Client: The target is an IS110 family transposase from Rhodobacterales, possibly a single domain of it: MQDTTGIDISKPVLDAFQLATGEHRQFPNDKPGCKALMRWIGKAPARVVFEPTGPCHRLLEQSLTRAGIAIVKVKPRYTNGH

The starting design is a 66-residue minibinder: MTEAERKRFIKILENLAREYGKSVDEIKRGIKNGSMDEVMEEKAKKEGGVVKAIYIILRYPLAQMQ

Computed backbone of the complex, before any changes:
Amino acid sequence: MQDTTGIDISKPVLDAFQLATGEHRQFPNDKPGCKALMRWIGKAPARVVFEPTGPCHRLLEQSLTRAGIAIVKVKPRYTNGH
Amino acid sequence: MTEAERKRFIKILENLAREYGKSVDEIKRGIKNGSMDEVMEEKAKKEGGVVKAIYIILRYPLAQMQ
Repeated sequence: MQDTTGIDISKPVLDAFQLATGEHRQFPNDKPGCKALMRWIGKAPARVVFEPTGPCHRLLEQSLTRAGIAIVKVKPRYTNGH
Repeated sequence: MTEAERKRFIKILENLAREYGKSVDEIKRGIKNGSMDEVMEEKAKKEGGVVKAIYIILRYPLAQMQ
């Protein structure tokens, strides 16, 4: 079953939520954590959605791109986004 | 979106509406126009980053819906 996964990216952790199942997991924001996250979401998710803020999304984006997983970036809406 | 995704999306909106004393339409409008951003940030401080992950998902489909 294809699903949409939303990910909140912070310096130490990735918080992931799958919309269809309602399941949530947290992973370290490092190479092993990104691998575990991709294993958890499976081979063919419909899309992964995150907000590109600062440099913290770099490892996740690289990992998803190498795996051919569709990425959707949601535009930041804080004052620093002027 | 699949039917399962649609059902949960609506359920999440209904839970937020109940929690904040608003209609679902008011919640949808607040997500689209950004007035819910501060509310969800405060909620995330209390409940954790899962709240932010959920909010990211809510923002994505609402850019595509009426």

Where do they meet?

Consultant: Mainly on the target's strands. Binder helix 4 lies across target F17, V49, F50 and V74, helix 1 meets target T4 and the loop around L19, and helix 3 reaches target R77. All structures and binding effects here are inferred by computation, not measured.

Client: Binder V50, in helix 4, rests against target H24. Is V50E expected to keep, gain or lose binding?

Consultant: Likely to keep it. Glutamate touches target H24 and F17, perhaps using its carbon stem as a stand-in for valine. The starting design remains the template, the best design so far, against which each candidate is judged.

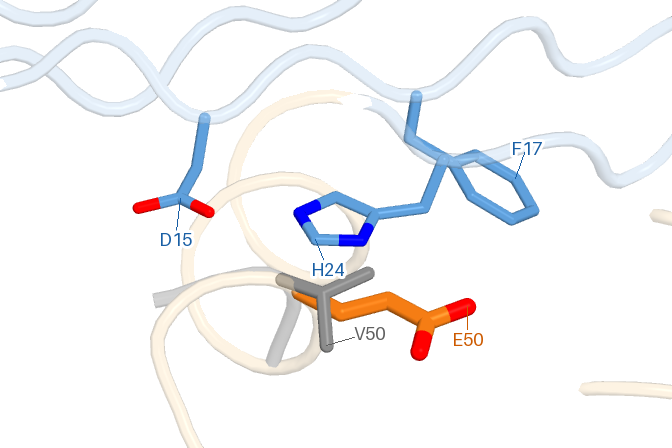
V50E beside target D15, F17 and H24, with the old side chain gray, the new one orange and target residues blue. Dashes in these pictures mark polar contacts in a single prediction; the description keeps to bonds found in a majority of the models.

Client: Binder R59, in helix 4, forms a salt bridge with target E51, hydrogen-bonds to the K75 backbone and touches V74 and R77. What is the expected effect of R59I?

Consultant: Essentially none is expected. Isoleucine retains only the contacts with target V74 and R77. Relief from repulsion by R77 may offset the lost polar bonds.

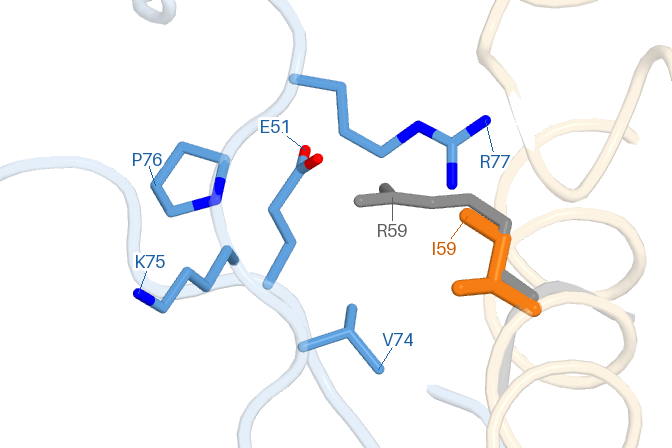
R59I beside target E51, V74, K75 and R77.

Client: Binder A53, in helix 4, grazes target G6, D8, D15 and F17. Is the A53L candidate a stronger binder than the template, or a weaker one?

Consultant: A much weaker one, by prediction. Leucine presses on those residues plus target I7 and A16, and binder K52 gains a salt bridge with target D8. However, binder I12 leaves target F17, and binder I57 leaves target T5. The extra bulk probably shifts how the binder sits.

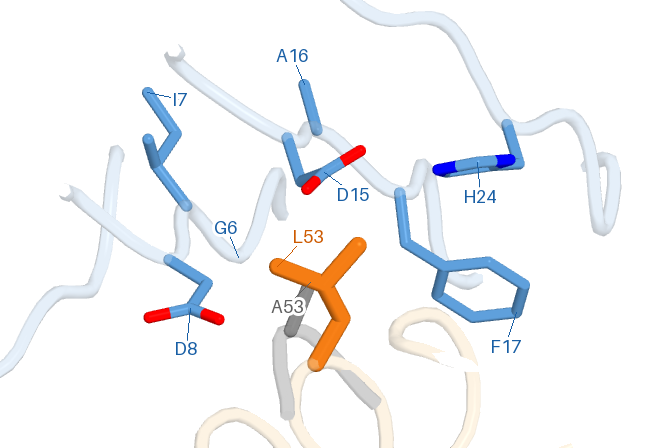
A53L beside target G6, I7, D8, D15, A16 and F17.

Client: Binder K32, in helix 2, only brushes target R77. Does K32N strengthen the binder's hold?

Consultant: No, predicted binding stays roughly where it is. Asparagine makes similarly faint contact, so this side chain seems to contribute little.

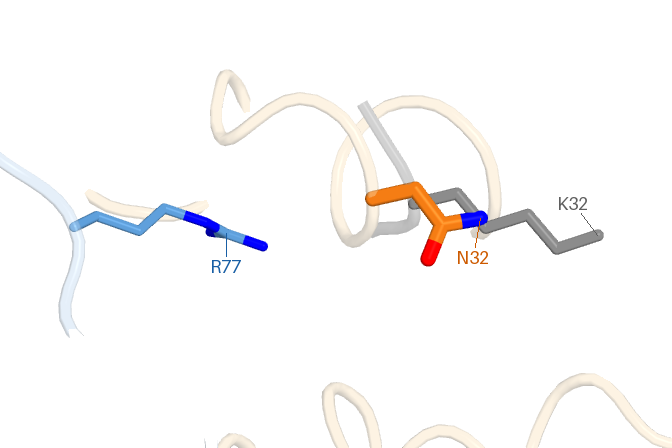
K32N beside target R77.

Client: Binder A4, in helix 1, sits against target A20. Should A4E keep, gain or lose binding?

Consultant: It is predicted to keep it. Contact with target A20 fades, while binder E5 is no longer close to the like-charged target D3. These small effects may cancel.

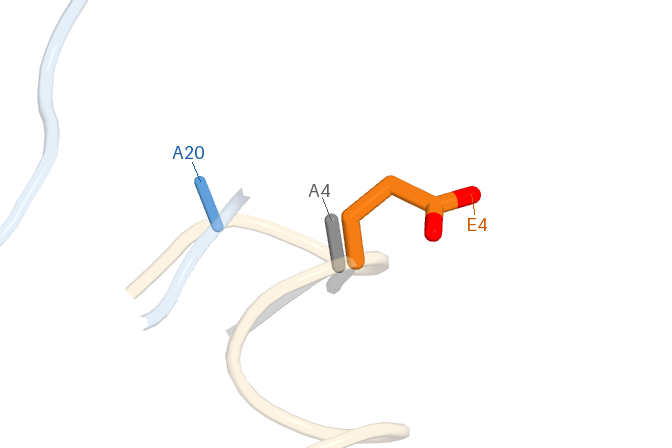
A4E beside target A20.

Client: Binder G34, in a loop, lies just within reach of target R77. What should I expect from G34M?

Consultant: Expect sharply diminished binding. The candidate cannot be placed reliably on the target, so its contacts are unknown. The loop may need glycine's backbone freedom, or lack room for methionine.

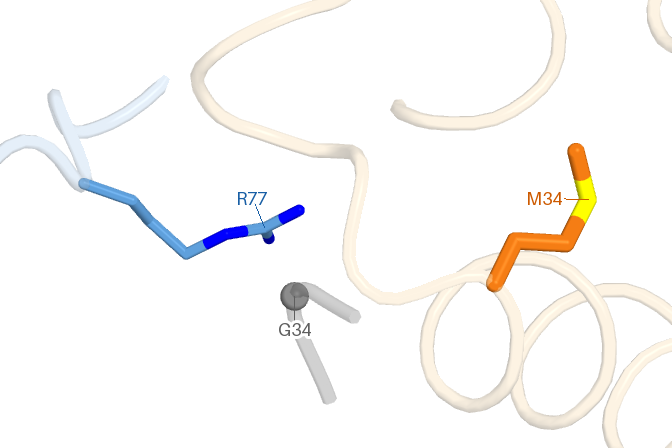
G34M, laid onto the template's pose, beside target R77.

Client: Back at binder V50, which touches target H24, does V50N make a stronger binder or a weaker one?

Consultant: Neither; modelled binding is about equivalent. Asparagine still meets target H24. Taken with the glutamate result, this suggests the position need not be hydrophobic.

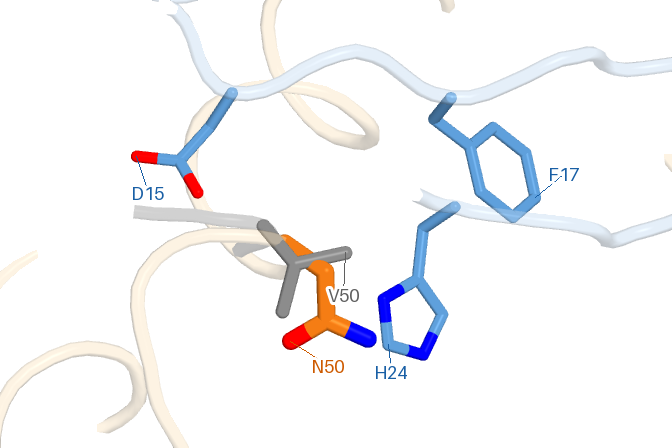
V50N beside target D15, F17 and H24.

Client: Binder D37, in helix 3, forms a salt bridge with target R77. Does D37S tighten the hold?

Consultant: No, computed binding hardly moves. Serine lies against target R77 without pairing charges, so the salt bridge itself appears dispensable.

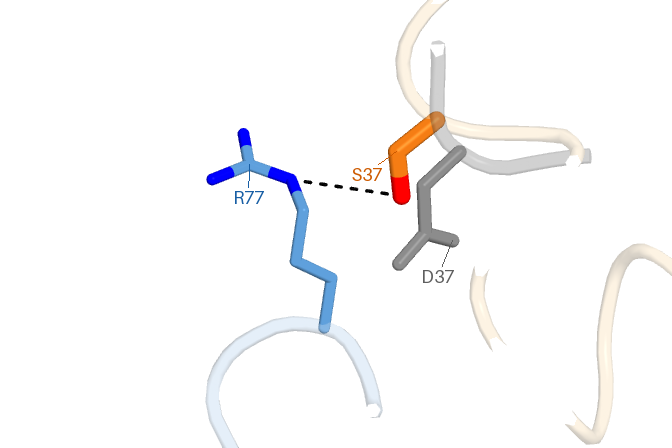
D37S beside target R77.

Client: Binder E5, in helix 1, hydrogen-bonds to the side chain and backbone of target T4 and touches D3, L19 and A20. Is E5Y likely to keep, gain or lose binding?

Consultant: It is predicted to lose binding. Tyrosine touches only target L19. The bonds to target T4 probably anchor the helix, outweighing glutamate's repulsion from nearby D3.

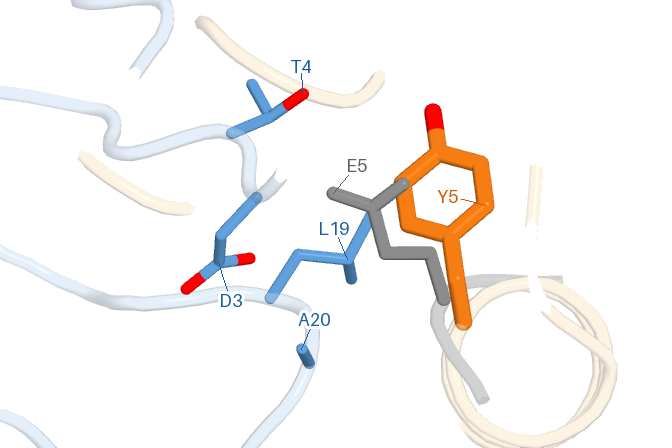
E5Y beside target D3, T4, L19 and A20.

Client: The template still has R59, paired with target E51 and contacting V74, K75 and R77. In short, what is the effect of R59Q?

Consultant: Little or none is expected. Glutamine rests on target V74 and K75. Binder D37 gains a salt bridge with target K75, and binder I57 reaches target T4. Arginine, isoleucine and glutamine all touch target V74, which may matter more than the charge pair.

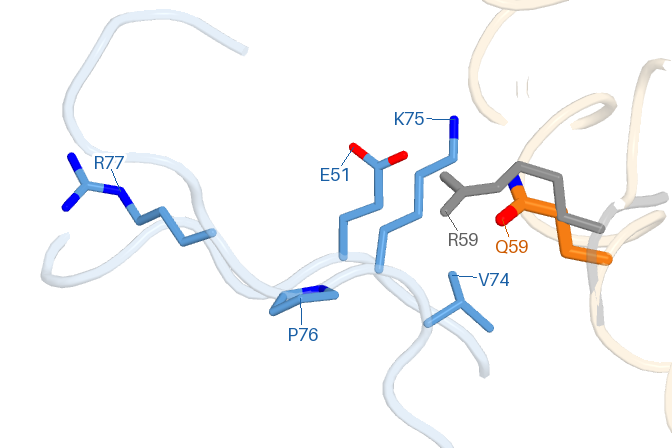
R59Q beside target E51, V74, K75 and R77.

Client: Given binder A53's light contact with target G6, D8, D15 and F17, is A53G stronger or weaker than the template?

Consultant: Weaker, in the prediction. Glycine skims the same residues, while binder I56 trades target F50 for G6. Glycine probably loosens the helix, whereas alanine supports it without leucine's crowding.

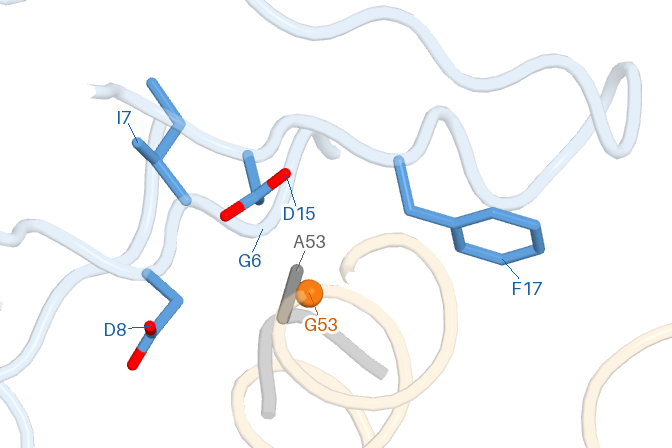
A53G beside target G6, I7, D8, D15 and F17.

Client: Binder T2, in the loop before helix 1, makes glancing contact with target Q2. Does T2S strengthen the hold?

Consultant: Yes, it strengthens predicted binding. Serine has no persistent contact with the target, so the contacts do not explain the gain. The T2S candidate becomes the template.

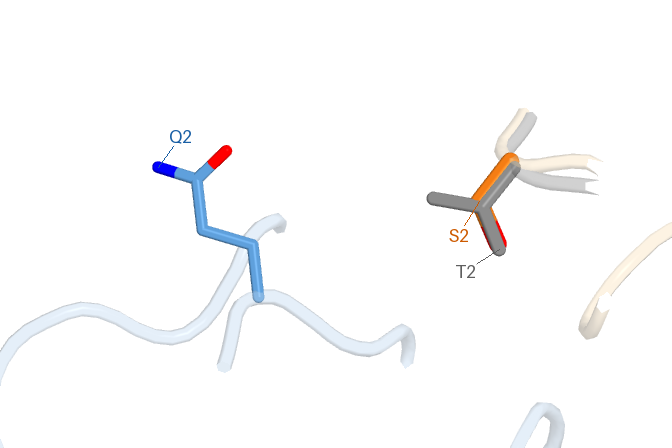
T2S beside target Q2.

Client: In this template, binder D37 both leans on target R77 and forms a salt bridge with it. Would D37K keep, gain or lose binding?

Consultant: It is expected to lose binding. Lysine finds no lasting partner, and binder R59 also slips off target R77, although binder I57 picks up target T4. Unlike neutral serine, lysine probably repels the target's arginine. The template keeps D37.

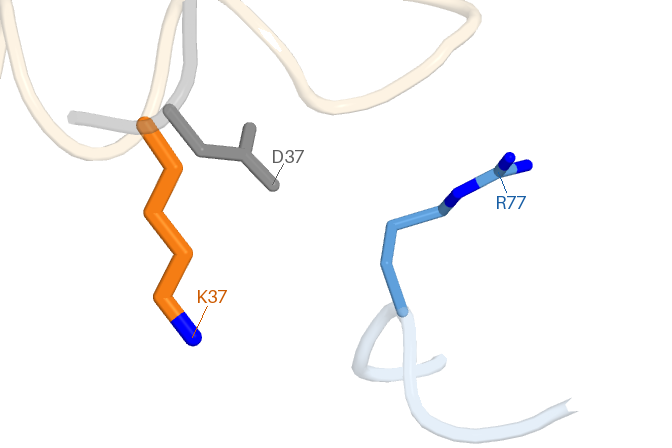
D37K beside target R77.

Client: Binder P61, in helix 4, has no consistent contact with the target. What is the expected effect of P61F?

Consultant: It is expected to enhance binding. Phenylalanine settles against target T4 and L19, while binder I56 exchanges target D8 for E51. The ring probably covers exposed nonpolar surface, and removing proline may also steady the helix. The template now carries T2S+P61F.

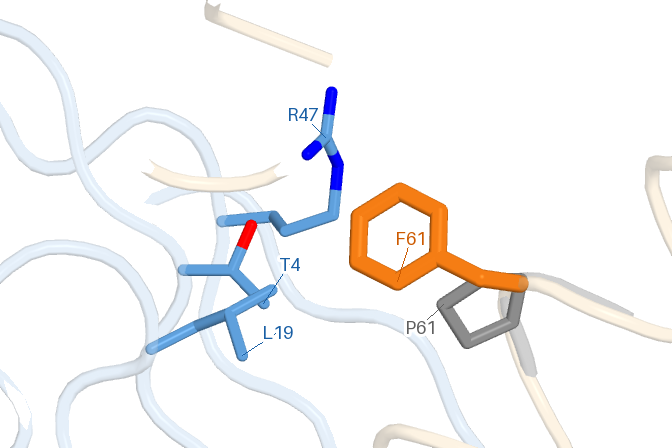
P61F beside target T4, L19 and R47.

Client: Binder A53 now nestles against target I7. On this template, does A53L give a stronger binder or a weaker one?

Consultant: A far weaker one is predicted. Leucine contacts target I7, D8, D15, A16 and F17. Salt bridges appear from binder E5 to target R47 and from binder K52 to target D8, but binder I12 loses target F17, and binder I56 loses target V49 and F50. Again, leucine seems to wedge apart hydrophobic packing that new charge pairs cannot replace.

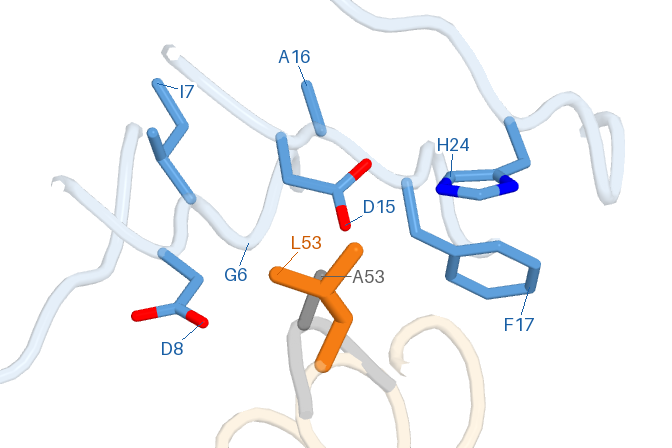
A53L beside target I7, D8, D15, A16 and F17.

Client: Binder I56, in helix 4, fits against target V49, F50, E51 and V74. Does I56F improve the grip?

Consultant: No, modelled binding stays about level. The ring gives up target V49, keeps the others and adds I7 and D8, while binder I57 gains target T4 and T5. This looks like an even trade in packing, and the template keeps I56.

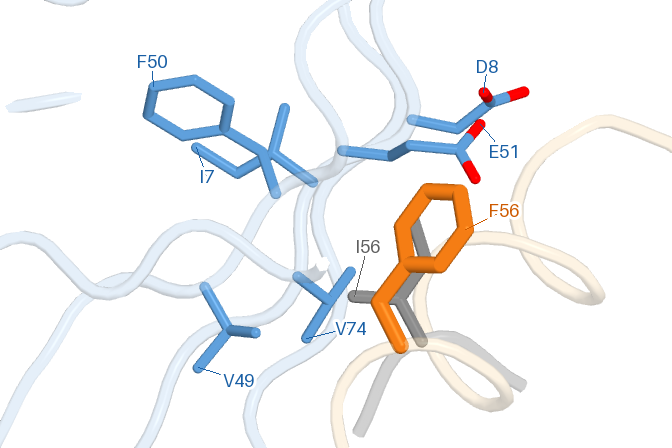
I56F beside target I7, D8, V49, F50, E51 and V74.

Client: Binder D37 now simply rests against target R77. Is D37P expected to keep, gain or lose binding?

Consultant: A large loss is expected. Proline does not stay in contact with target R77. Lysine also loses that contact at a smaller cost, so proline probably does further harm by distorting helix 3.

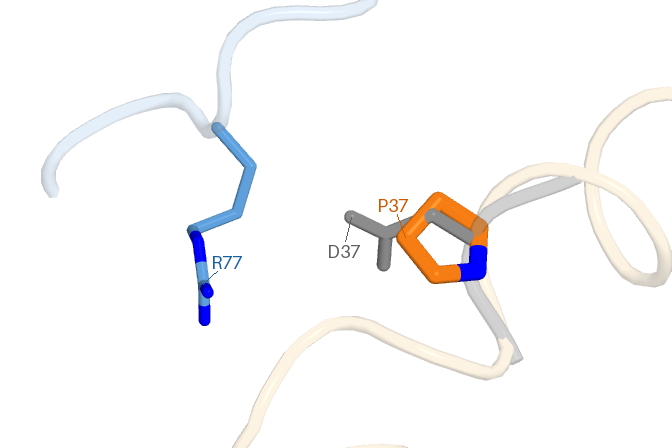
D37P beside target R77.

Client: Which design is best overall?

Consultant: The one with the substitutions T2S+P61F: MSEAERKRFIKILENLAREYGKSVDEIKRGIKNGSMDEVMEEKAKKEGGVVKAIYIILRYFLAQMQ

It is predicted to bind far better than the starting design, and its interface is modelled with confidence.

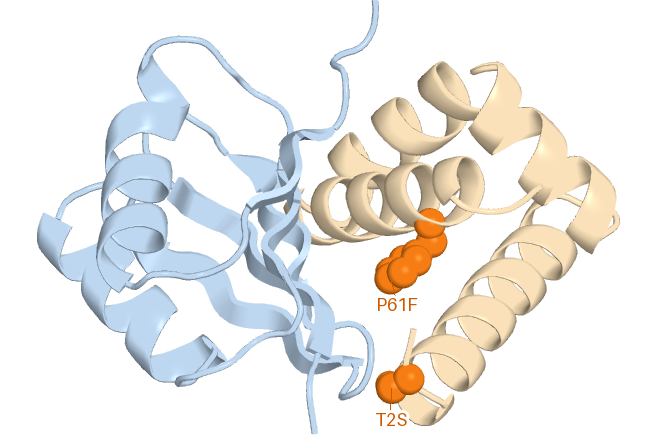
The whole final complex, with the target pale blue, the binder pale orange and the side chains changed by T2S+P61F as orange spheres.

Client: What does this target want from a binder?

Consultant: The predictions favor a hydrophobic helix 4 seated closely on the target's strands. Binder I54 and I57, with I12 from helix 1, cover target F17. Binder I56 and Y60 cover the patch around target V49, and phenylalanine serves about as well at 56. An aromatic ring at binder 61 extends this face to target T4 and L19. At binder 53, alanine is favored over both glycine and leucine.

On helix 1, the predictions favor glutamate at binder 5, bonded to target T4. Binder R8 also bonds to the backbone of target L19, A20 and T21, though no substitution tests it. Serine is favored at binder 2, for unclear reasons.

Near target R77, they favor glycine at binder 34 and aspartate or serine at 37. Binder positions 4, 32, 50 and 59 tolerate the substitutions tried, without gain. The predictions argue against bulk at binder 34 or 53, tyrosine at 5, lysine or proline at 37, and trading hydrophobic packing for extra salt bridges.